# Fitting a nanobody to a strand and helix on a sugar-phosphate isomerase

The chemical problem at this site is covering hydrophobic side chains that lie among charged ones, while also satisfying the backbone hydrogen-bonding groups of a strand. The target is an RpiB/LacA/LacB family sugar-phosphate isomerase from the Terrabacteria group, and the binder is a 125-residue nanobody. All structures here are computer models, and the effects on binding are predicted from them rather than measured.

Target sequence: MVRPLADAVARGDVERGIFFCGSGIGPAVAANKIPGVRAAVVENEWSARDGVEHVDVNLLTLGERVIGESLAKSIVDAYLSAKVQGGRHERRRDQIRAMESSPRAEREETKLLKGRVP

Starting nanobody: QVQLVESGGGSVQAGGSLRLSCAASGKTSSLQLLGWFRQAPGKEREGVAALIKSIDSPYYADSVKGRFTVSLDNAKNTVYLQMNSLKPEDTALYYCAATSETFNGLYNEGDYAYWGQGTQVTVSA

This is the structural model for those sequences.
């Protein structure tokens, strides 16, 4: 179950978690229902790194039936070594955070982002 | 509900080798992150190696990389730390630790739910 891991991430007790499962998809969807969790399923190193750098993905899910052990190791290595990037990517993270706290606030931020950021 | 017992510590001359064992018992099937920590006299406890069980992926602190090897025997529920080319600086009380989740802080001791009592390793010049 991904819930205990997601709760720990949401509380801030840990910075990032990694969840191993069949496809990765269901757990990521479920985890994203918990405020403060930014979960992603990835199938390559680039997406794992990009998710941290641009979105601050704090819960990575890996599909053991989808990717082989060697690729999974590479993905985990990339995820563990990646650093959150600032600049224009902060706005994306702020927008995600706003969606969790208020549908009205989220709609206003989405409008602003679409009008200003490509 | 999980107990960890280390063994294999002892005294050895610099350049020597030792293998530490950590036997796990209880509800071990849920364990995912397995770690080795050490504490030298007067110093903070530090992580030296970790293993992510699902992908059999080992990780090492820079100070031991290339000299230490962590491994798991699933049939025996035993984690090993093979320590080669030992240096006096490796002298410490070595602890085995484990937890059921995988966190990016592989060496953050607060993330580990279960701990052994430690085994002493002494490396003489």
């Amino acid at each position: 179950m991904v819930r205990p891991l997601a709760d720990a991430v949401a509380r801030g007790d840990v910075e990032r978690g990694i969840f191993f499962c069949g496809s990765g998809i269901g757990p990521a969807v479920a985890a994203n229902k918990i405020p403060g969790v930014r979960a992603a399923v990835v199938e390559n190193e680039w997406s794992a790194r990009d998710g941290v750098e641009h979105v601050d993905v704090n819960l990575l899910t890996l599909g053991e039936r989808v990717i082989g052990e060697s690729l999974a190791k590479s993905i985990v290595d990339a995820y563990l070594s990646a650093k959150v990037q600032g600049g224009r990517h902060e706005r994306r993270r702020d927008q995600i955070r706003a969606m969790e706290s208020s549908p009205r606030a989220e709609r206003e931020e989405t409008k602003l982002l679409k009008g200003r950021v490509p | 509900q999980v107990q960890l017992v280390e063994s294999g510590g002892g005294s050895v001359q610099a350049g020597g080798s030792l293998r530490l064992s950590c036997a796990a018992s209880g509800k071990t099937s849920s364990l995912q992150l397995l770690g080795w920590f050490r504490q030298a006299p007067g110093k903070e406890r530090e992580g030296v190696a970790a293993l992510i069980k699902s992908i059999d992926s080992p990780y090492y602190a820079d100070s031991v990389k290339g000299r230490f090897t962590v491994s798991l025997d699933n049939a025996k529920n035993t984690v090993y730390l093979q320590m080669n080319s030992l240096k006096p600086e490796d002298t410490a009380l070595y602890y085995c630790a484990a937890t059921s989740e995988t966190f990016n802080g592989l060496y953050n001791e607060g993330d580990y739910a279960y701990w052994g009592q430690g085994t002493q390793v002494t490396v003489s010049a």

At the start, the nanobody's CDR3 makes backbone hydrogen bonds with target Arg16 and Ile18. CDR2 covers target Phe20 and the helix carrying Lys73, Val76, Asp77 and Leu80. Each candidate is built on, and compared with, the best nanobody so far, which I call the template.

## CDR3 along the target strand

The first candidate makes two CDR3 changes, T102D and N104T. Binder Thr102 pairs its backbone with target Ile18 and rests against Ile18 and Phe20, while binder Asn104 hydrogen-bonds to target Glu15 and the Arg16 backbone. Predicted binding strength is far lower than for the template. The model finds no reliable placement, so there are no new contacts to read. A plausible cost is putting a carboxylate against two hydrophobic side chains.

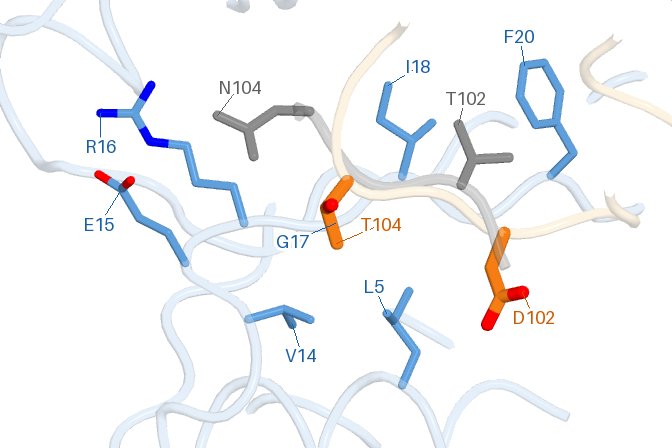
T102D and N104T near target Glu15, Arg16, Ile18 and Phe20, with old side chains in gray, new ones in orange and target residues in blue. Throughout, dashed lines are the polar contacts of just the one model drawn; the text goes by what most predictions agree on, which may be fewer bonds.

Next, Q32Y is paired with N104Q. Binder Gln32, in CDR1, only grazes target Phe20, whereas Asn104 has its hydrogen bonds to target Glu15 and Arg16. Computed affinity after these changes is sharply reduced, and the binding geometry is uncertain. Glutamine keeps the amide but carries it one carbon farther out, which may spoil its fit. The bulky tyrosine could equally be responsible.

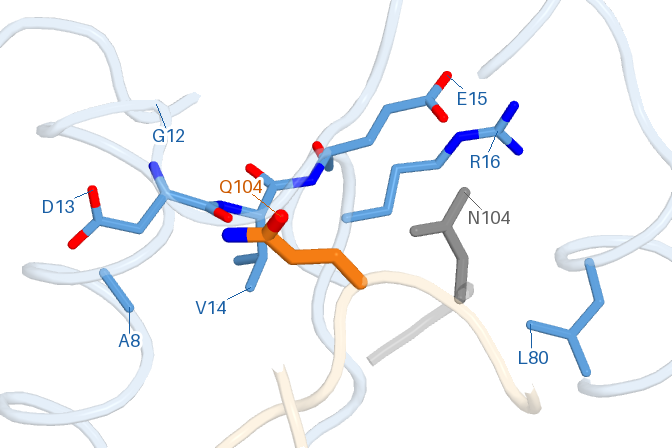
N104Q laid onto the template's pose, near target Val14, Glu15, Arg16 and Leu80.

Another candidate combines I52F, T102Q and N104E. Binder Ile52 and Thr102 both contact target Phe20, and Asn104 sits against target Glu15 and Arg16. Swapped into the template, these changes are predicted to impair binding severely. No convincing complex emerges. The new glutamate might repel target Glu15, and the larger residues at 52 and 102 might crowd Phe20.

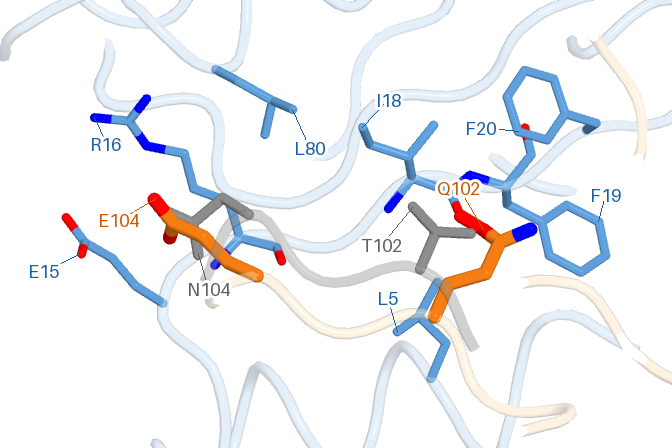
T102Q and N104E beside target Glu15, Arg16, Ile18 and Phe20.

## CDR2 against the helix

I55H and S57G both fall in CDR2. Binder Ile55 spans target Phe20 and the helix residues Ala72, Lys73 and Val76, while Ser57 leans on target Lys73. Introduced into the template, the pair produces a large loss in modelled binding and leaves the pose unresolved. A polar imidazole is probably a poor substitute for isoleucine on this surface, and glycine may loosen the loop.

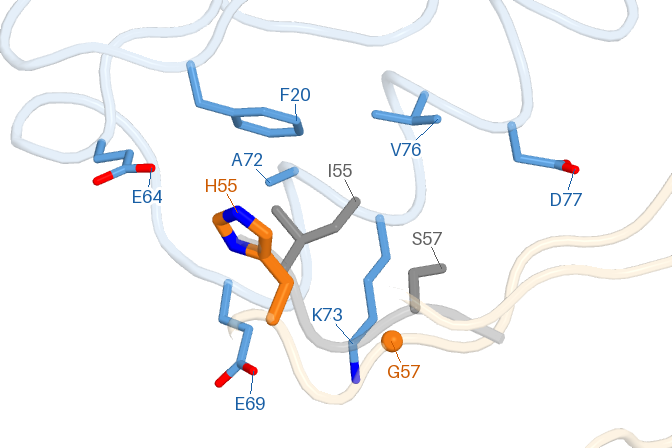
I55H and S57G with target Phe20, Ala72, Lys73 and Val76.

S57F and L106F replace the serine beside target Lys73 and a CDR3 leucine that just reaches target Leu80. Binding for this variant is expected to be much weaker than for the template. Without a dependable pose, I can only suggest that one or both rings need more room than the helix leaves them.

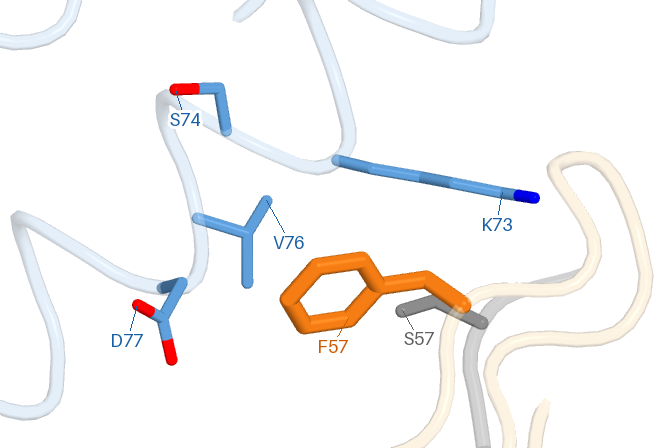
S57F beside target Lys73, Ser74, Val76 and Asp77.

## The patch around target Val14, Ile18 and Phe20

Now take T102I with D111H. Binder Thr102 lies against target Ile18 and Phe20, and Asp111 makes glancing contact with target Asp13 and Val14. Predicted affinity is greatly improved, and both changes enter the template.

Ile102 keeps the backbone hydrogen bond and the same packing partners, while His111 settles against target Val14. An unfavorable approach between binder Asp56 and target Glu69 also disappears. Isoleucine is beta-branched like threonine but has no hydroxyl to bury, which probably suits this hydrophobic stretch of strand. Removing an acid near target Asp13 may help too, so neither change can take sole credit.

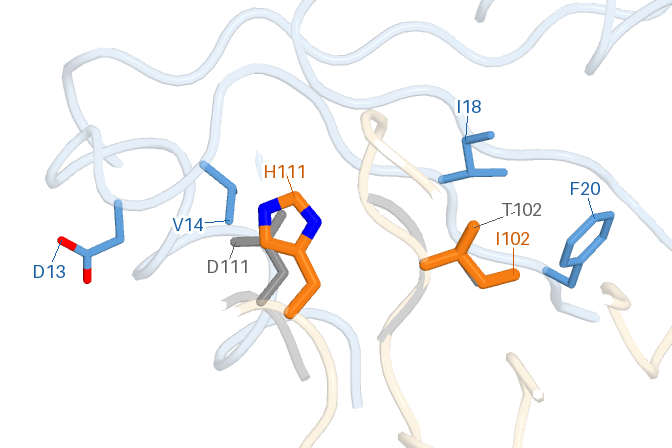
T102I and D111H with target Asp13, Val14, Ile18 and Phe20.

I55M and I102L exchange two binder isoleucines that touch target Phe20, one from the helix side and one from beside target Ile18. In the model, these changes badly impair binding, and the nanobody has no well-defined position. Both replacements are hydrophobic, so that property alone seems insufficient. Each gives up beta-branching, and shape may matter at either site or both.

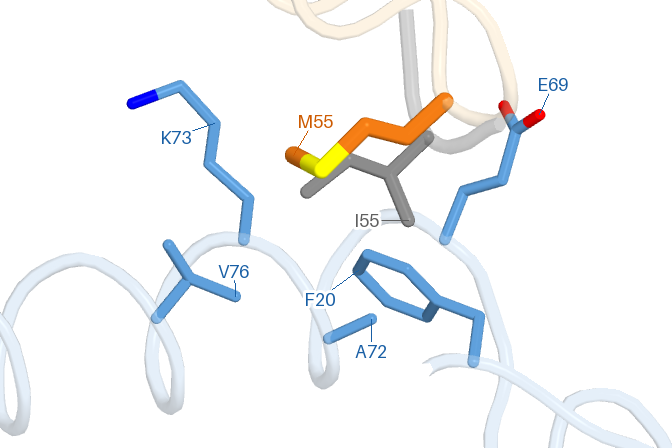
I55M superimposed on the template's pose, with target Phe20, Ala72, Lys73 and Val76.

The next set is S54M, F103D and N104K. Binder Ser54 touches target Phe20, Phe103 covers target Leu5 and Val14, and Asn104 bonds to target Glu15 and Arg16. Together the changes produce a large loss in predicted binding.

Met54 still meets target Phe20. Asp103 keeps target Val14 and hydrogen-bonds to the backbone of Glu15 and Arg16, but loses Leu5. Lys104 forms a salt bridge with target Glu15 and reaches Leu80, yet lies close to the positive Arg16. Elsewhere, binder His111 bonds to the target Asp13 backbone, and binder Asp56 again approaches target Glu69. The new polar bonds probably fail to repay the repulsion and the cost of stripping water from charged groups.

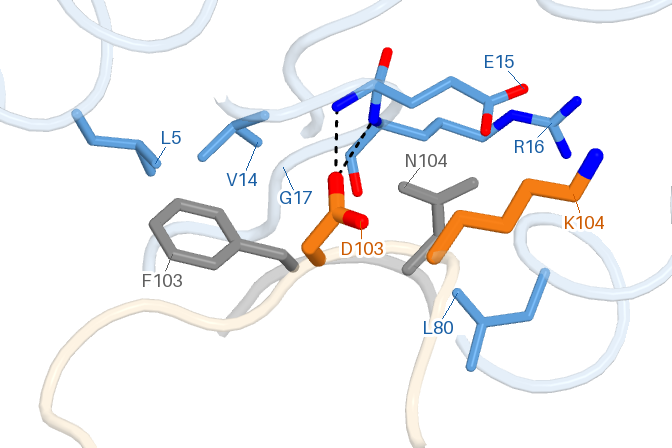
F103D and N104K among target Leu5, Val14, Glu15, Arg16 and Leu80.

S54D, F103K and L106P alter the serine on target Phe20, the phenylalanine on target Leu5 and Val14, and the leucine now resting on target Leu80. Computed binding strength falls far below the template's, with no trustworthy pose. Two charges are placed where the partners are hydrophobic, and proline may distort CDR3. Any of these could explain the drop.

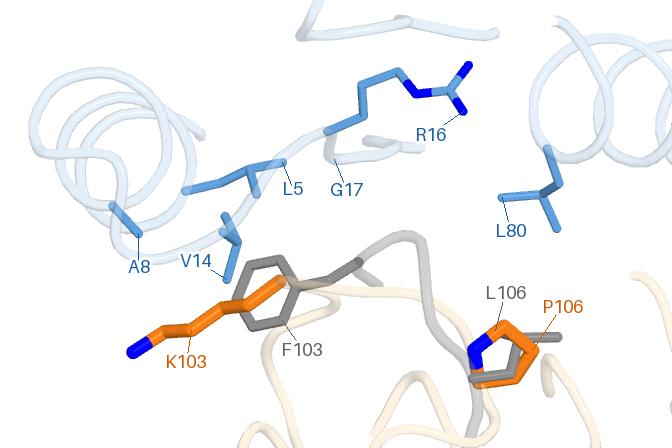
F103K and L106P laid onto the template's pose, near target Leu5, Val14 and Leu80.

## The charged rim at target Glu15, Arg16 and Glu64

Consider S54K with N104A. Binder Ser54 contacts target Phe20, and Asn104 has its network with target Glu15 and Arg16. Modelled affinity after the pair is improved, and this candidate becomes the template.

Lys54 lies along target Phe20 and forms a salt bridge with target Glu64, a sensible use of a hydrocarbon stem with a charged tip. Ala104 gives up the bond to target Glu15 but retains backbone pairing and packing with Arg16. Binder Ile52 eases away from Phe20. The asparagine side chain appears dispensable here, although alanine could be either helpful or merely tolerated.

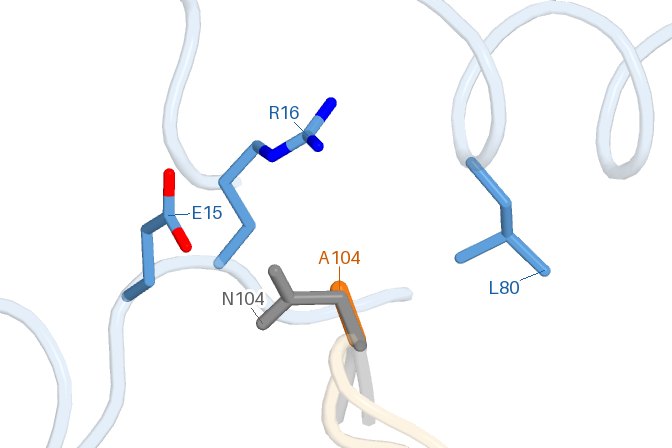
N104A next to target Glu15, Arg16 and Leu80.

I52V and A104F follow. Binder Ile52 now only brushes target Phe20 and Val76, while Ala104 sits on target Arg16. Swapped into the template, the pair is expected to impair binding heavily. Yet Val52 packs against Phe20, Phe104 keeps the backbone bond while adding target Glu15 and Leu80, and binder Tyr59 gains packing with target Asp77. These contacts do not explain the loss, though a large ring may sit poorly among charged residues.

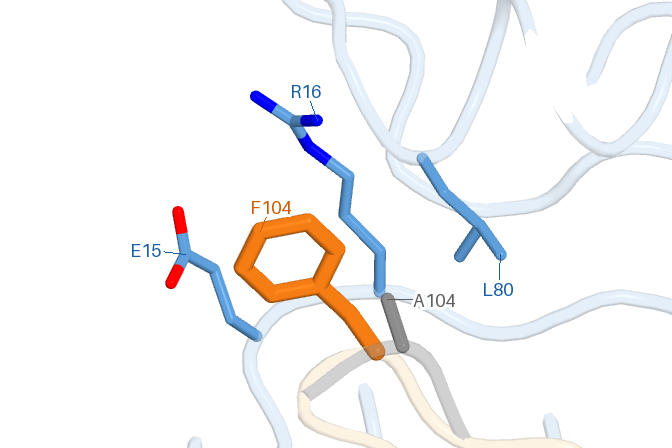
A104F with target Glu15, Arg16 and Leu80.

## The helix face and the supporting loop residues

D56Q and L106N replace an aspartate that has a backbone hydrogen bond to target Lys73 and the leucine on target Leu80. They produce a loss in predicted binding. Gln56 scarcely reaches Lys73, and Asn106 only skims target Asp13, Val14 and Glu15. Binder His111 gains contact with Asp13, but Ser57 and Ala104 lose their packing and Tyr59 loses its hydrogen bond to target Asp77. Such scattered effects suggest that the whole nanobody shifts.

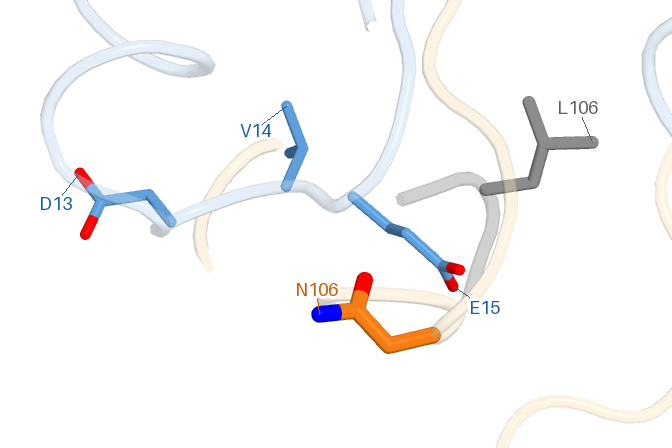
L106N near target Asp13, Val14 and Glu15, with the template laid onto the new pose.

I52N, I55F and Y59F all lie in CDR2. Binder Ile52 lightly touches target Phe20 and Val76, Ile55 bridges Phe20 and the helix, and Tyr59 bonds to target Asp77 while resting on Leu80. Binding looks far weaker than the template's in the prediction, and no settled pose is found. Phe59 lacks the hydroxyl for that bond, Phe55 may be too bulky, and Asn52 brings polarity to a hydrophobic area.

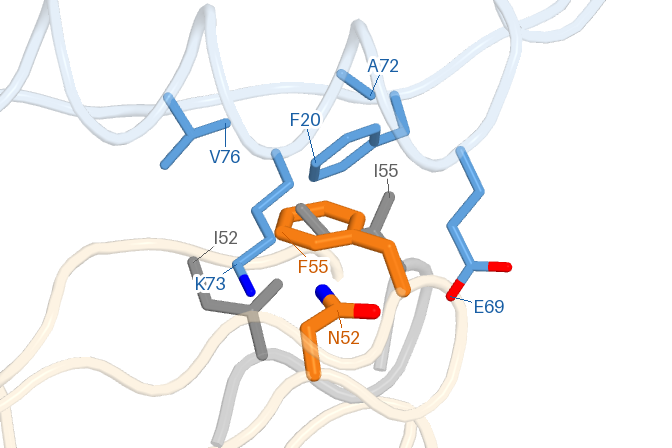
I52N and I55F with target Phe20, Ala72, Lys73 and Val76.

Next come L33M, P58G and F103V. Binder Leu33 in CDR1 and Pro58 in CDR2 have no consistent target contact, while Phe103 covers target Leu5 and Val14. Computed affinity is improved, so all three join the template.

Met33 and Gly58 likewise make no lasting contact. Val103 keeps Val14 but lets go of Leu5, and binder Leu106 loses its packing on target Leu80. The contacts alone do not account for the gain. Valine may favor an extended backbone beside the target strand, or the other changes may help the loops settle.

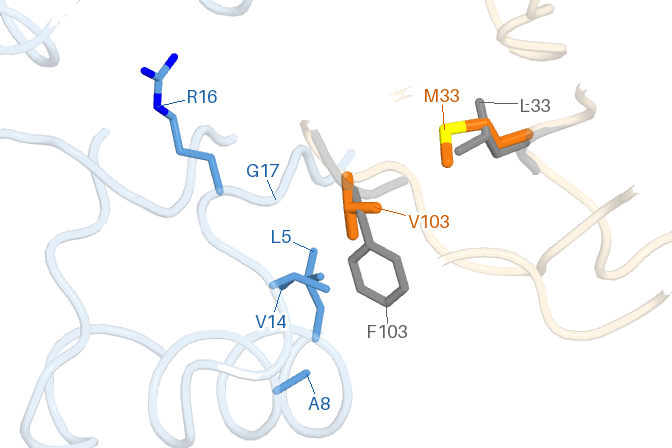
F103V and L33M, shown with target Leu5, Ala8, Val14 and Arg16.

I52R and L106Y change two residues with marginal contacts: binder Ile52 near target Val76 and Leu80, and Leu106 also near Leu80. The pair is predicted to impair binding greatly, and the model cannot place the nanobody reliably. A light contact need not mean spare room. Both replacements are larger, and arginine may also bury a charge.

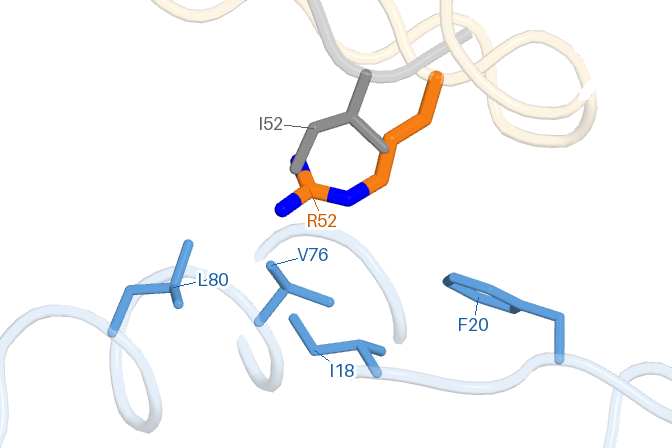
I52R among target Ile18, Phe20, Val76 and Leu80.

S100T and G110K affect CDR3 residues that have no regular contact with the target. Introduced into the template, they produce essentially no net change in modelled binding and are not carried forward. Neither Thr100 nor Lys110 gains a stable partner, which probably explains why they matter so little.

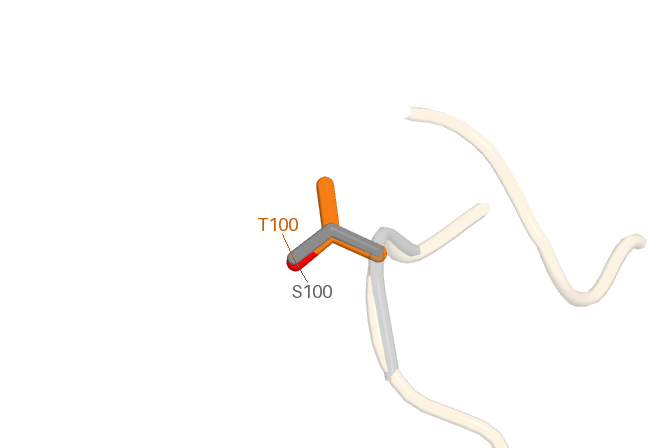
S100T, with no target residue close enough to be drawn.

## What this target wants from a binder

The best design overall carries L33M, S54K, P58G, T102I, F103V, N104A and D111H. Its interface is modelled with confidence, and its predicted binding is far better than the starting nanobody's.

Final sequence: QVQLVESGGGSVQAGGSLRLSCAASGKTSSLQMLGWFRQAPGKEREGVAALIKKIDSGYYADSVKGRFTVSLDNAKNTVYLQMNSLKPEDTALYYCAATSEIVAGLYNEGHYAYWGQGTQVTVSA

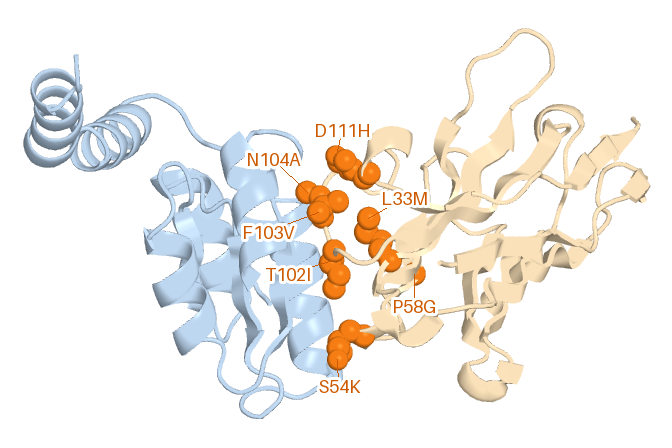
The whole final complex, with the target in pale blue, the binder in pale orange and side chains that differ from the start as orange spheres.

The predictions favor a CDR3 that pairs its backbone with target Arg16 and Ile18 and carries compact, nonpolar side chains. That means isoleucine at binder position 102 against target Ile18 and Phe20, valine at 103 against Val14, and alanine at 104 against Arg16. Binder Glu101 maintains the contact with target Leu5.

In CDR2, they favor lysine at 54, reaching across target Phe20 to Glu64, and isoleucine at 55 between Phe20 and the helix. The best design also retains the small Ser57 beside target Lys73, and Tyr59 on target Asp77 and Leu80.

The predictions argue against charges at binder positions 102 and 103, an acid at 54, and long or bulky residues at 104. Every candidate that replaces binder Ile52, Ile55, Ser57 or Leu106 also fares worse. Since the changes always come in groups, these preferences are inferences about individual positions, but together they point to close shape fit over the hydrophobic center, with charges kept at the rim beside an opposite partner.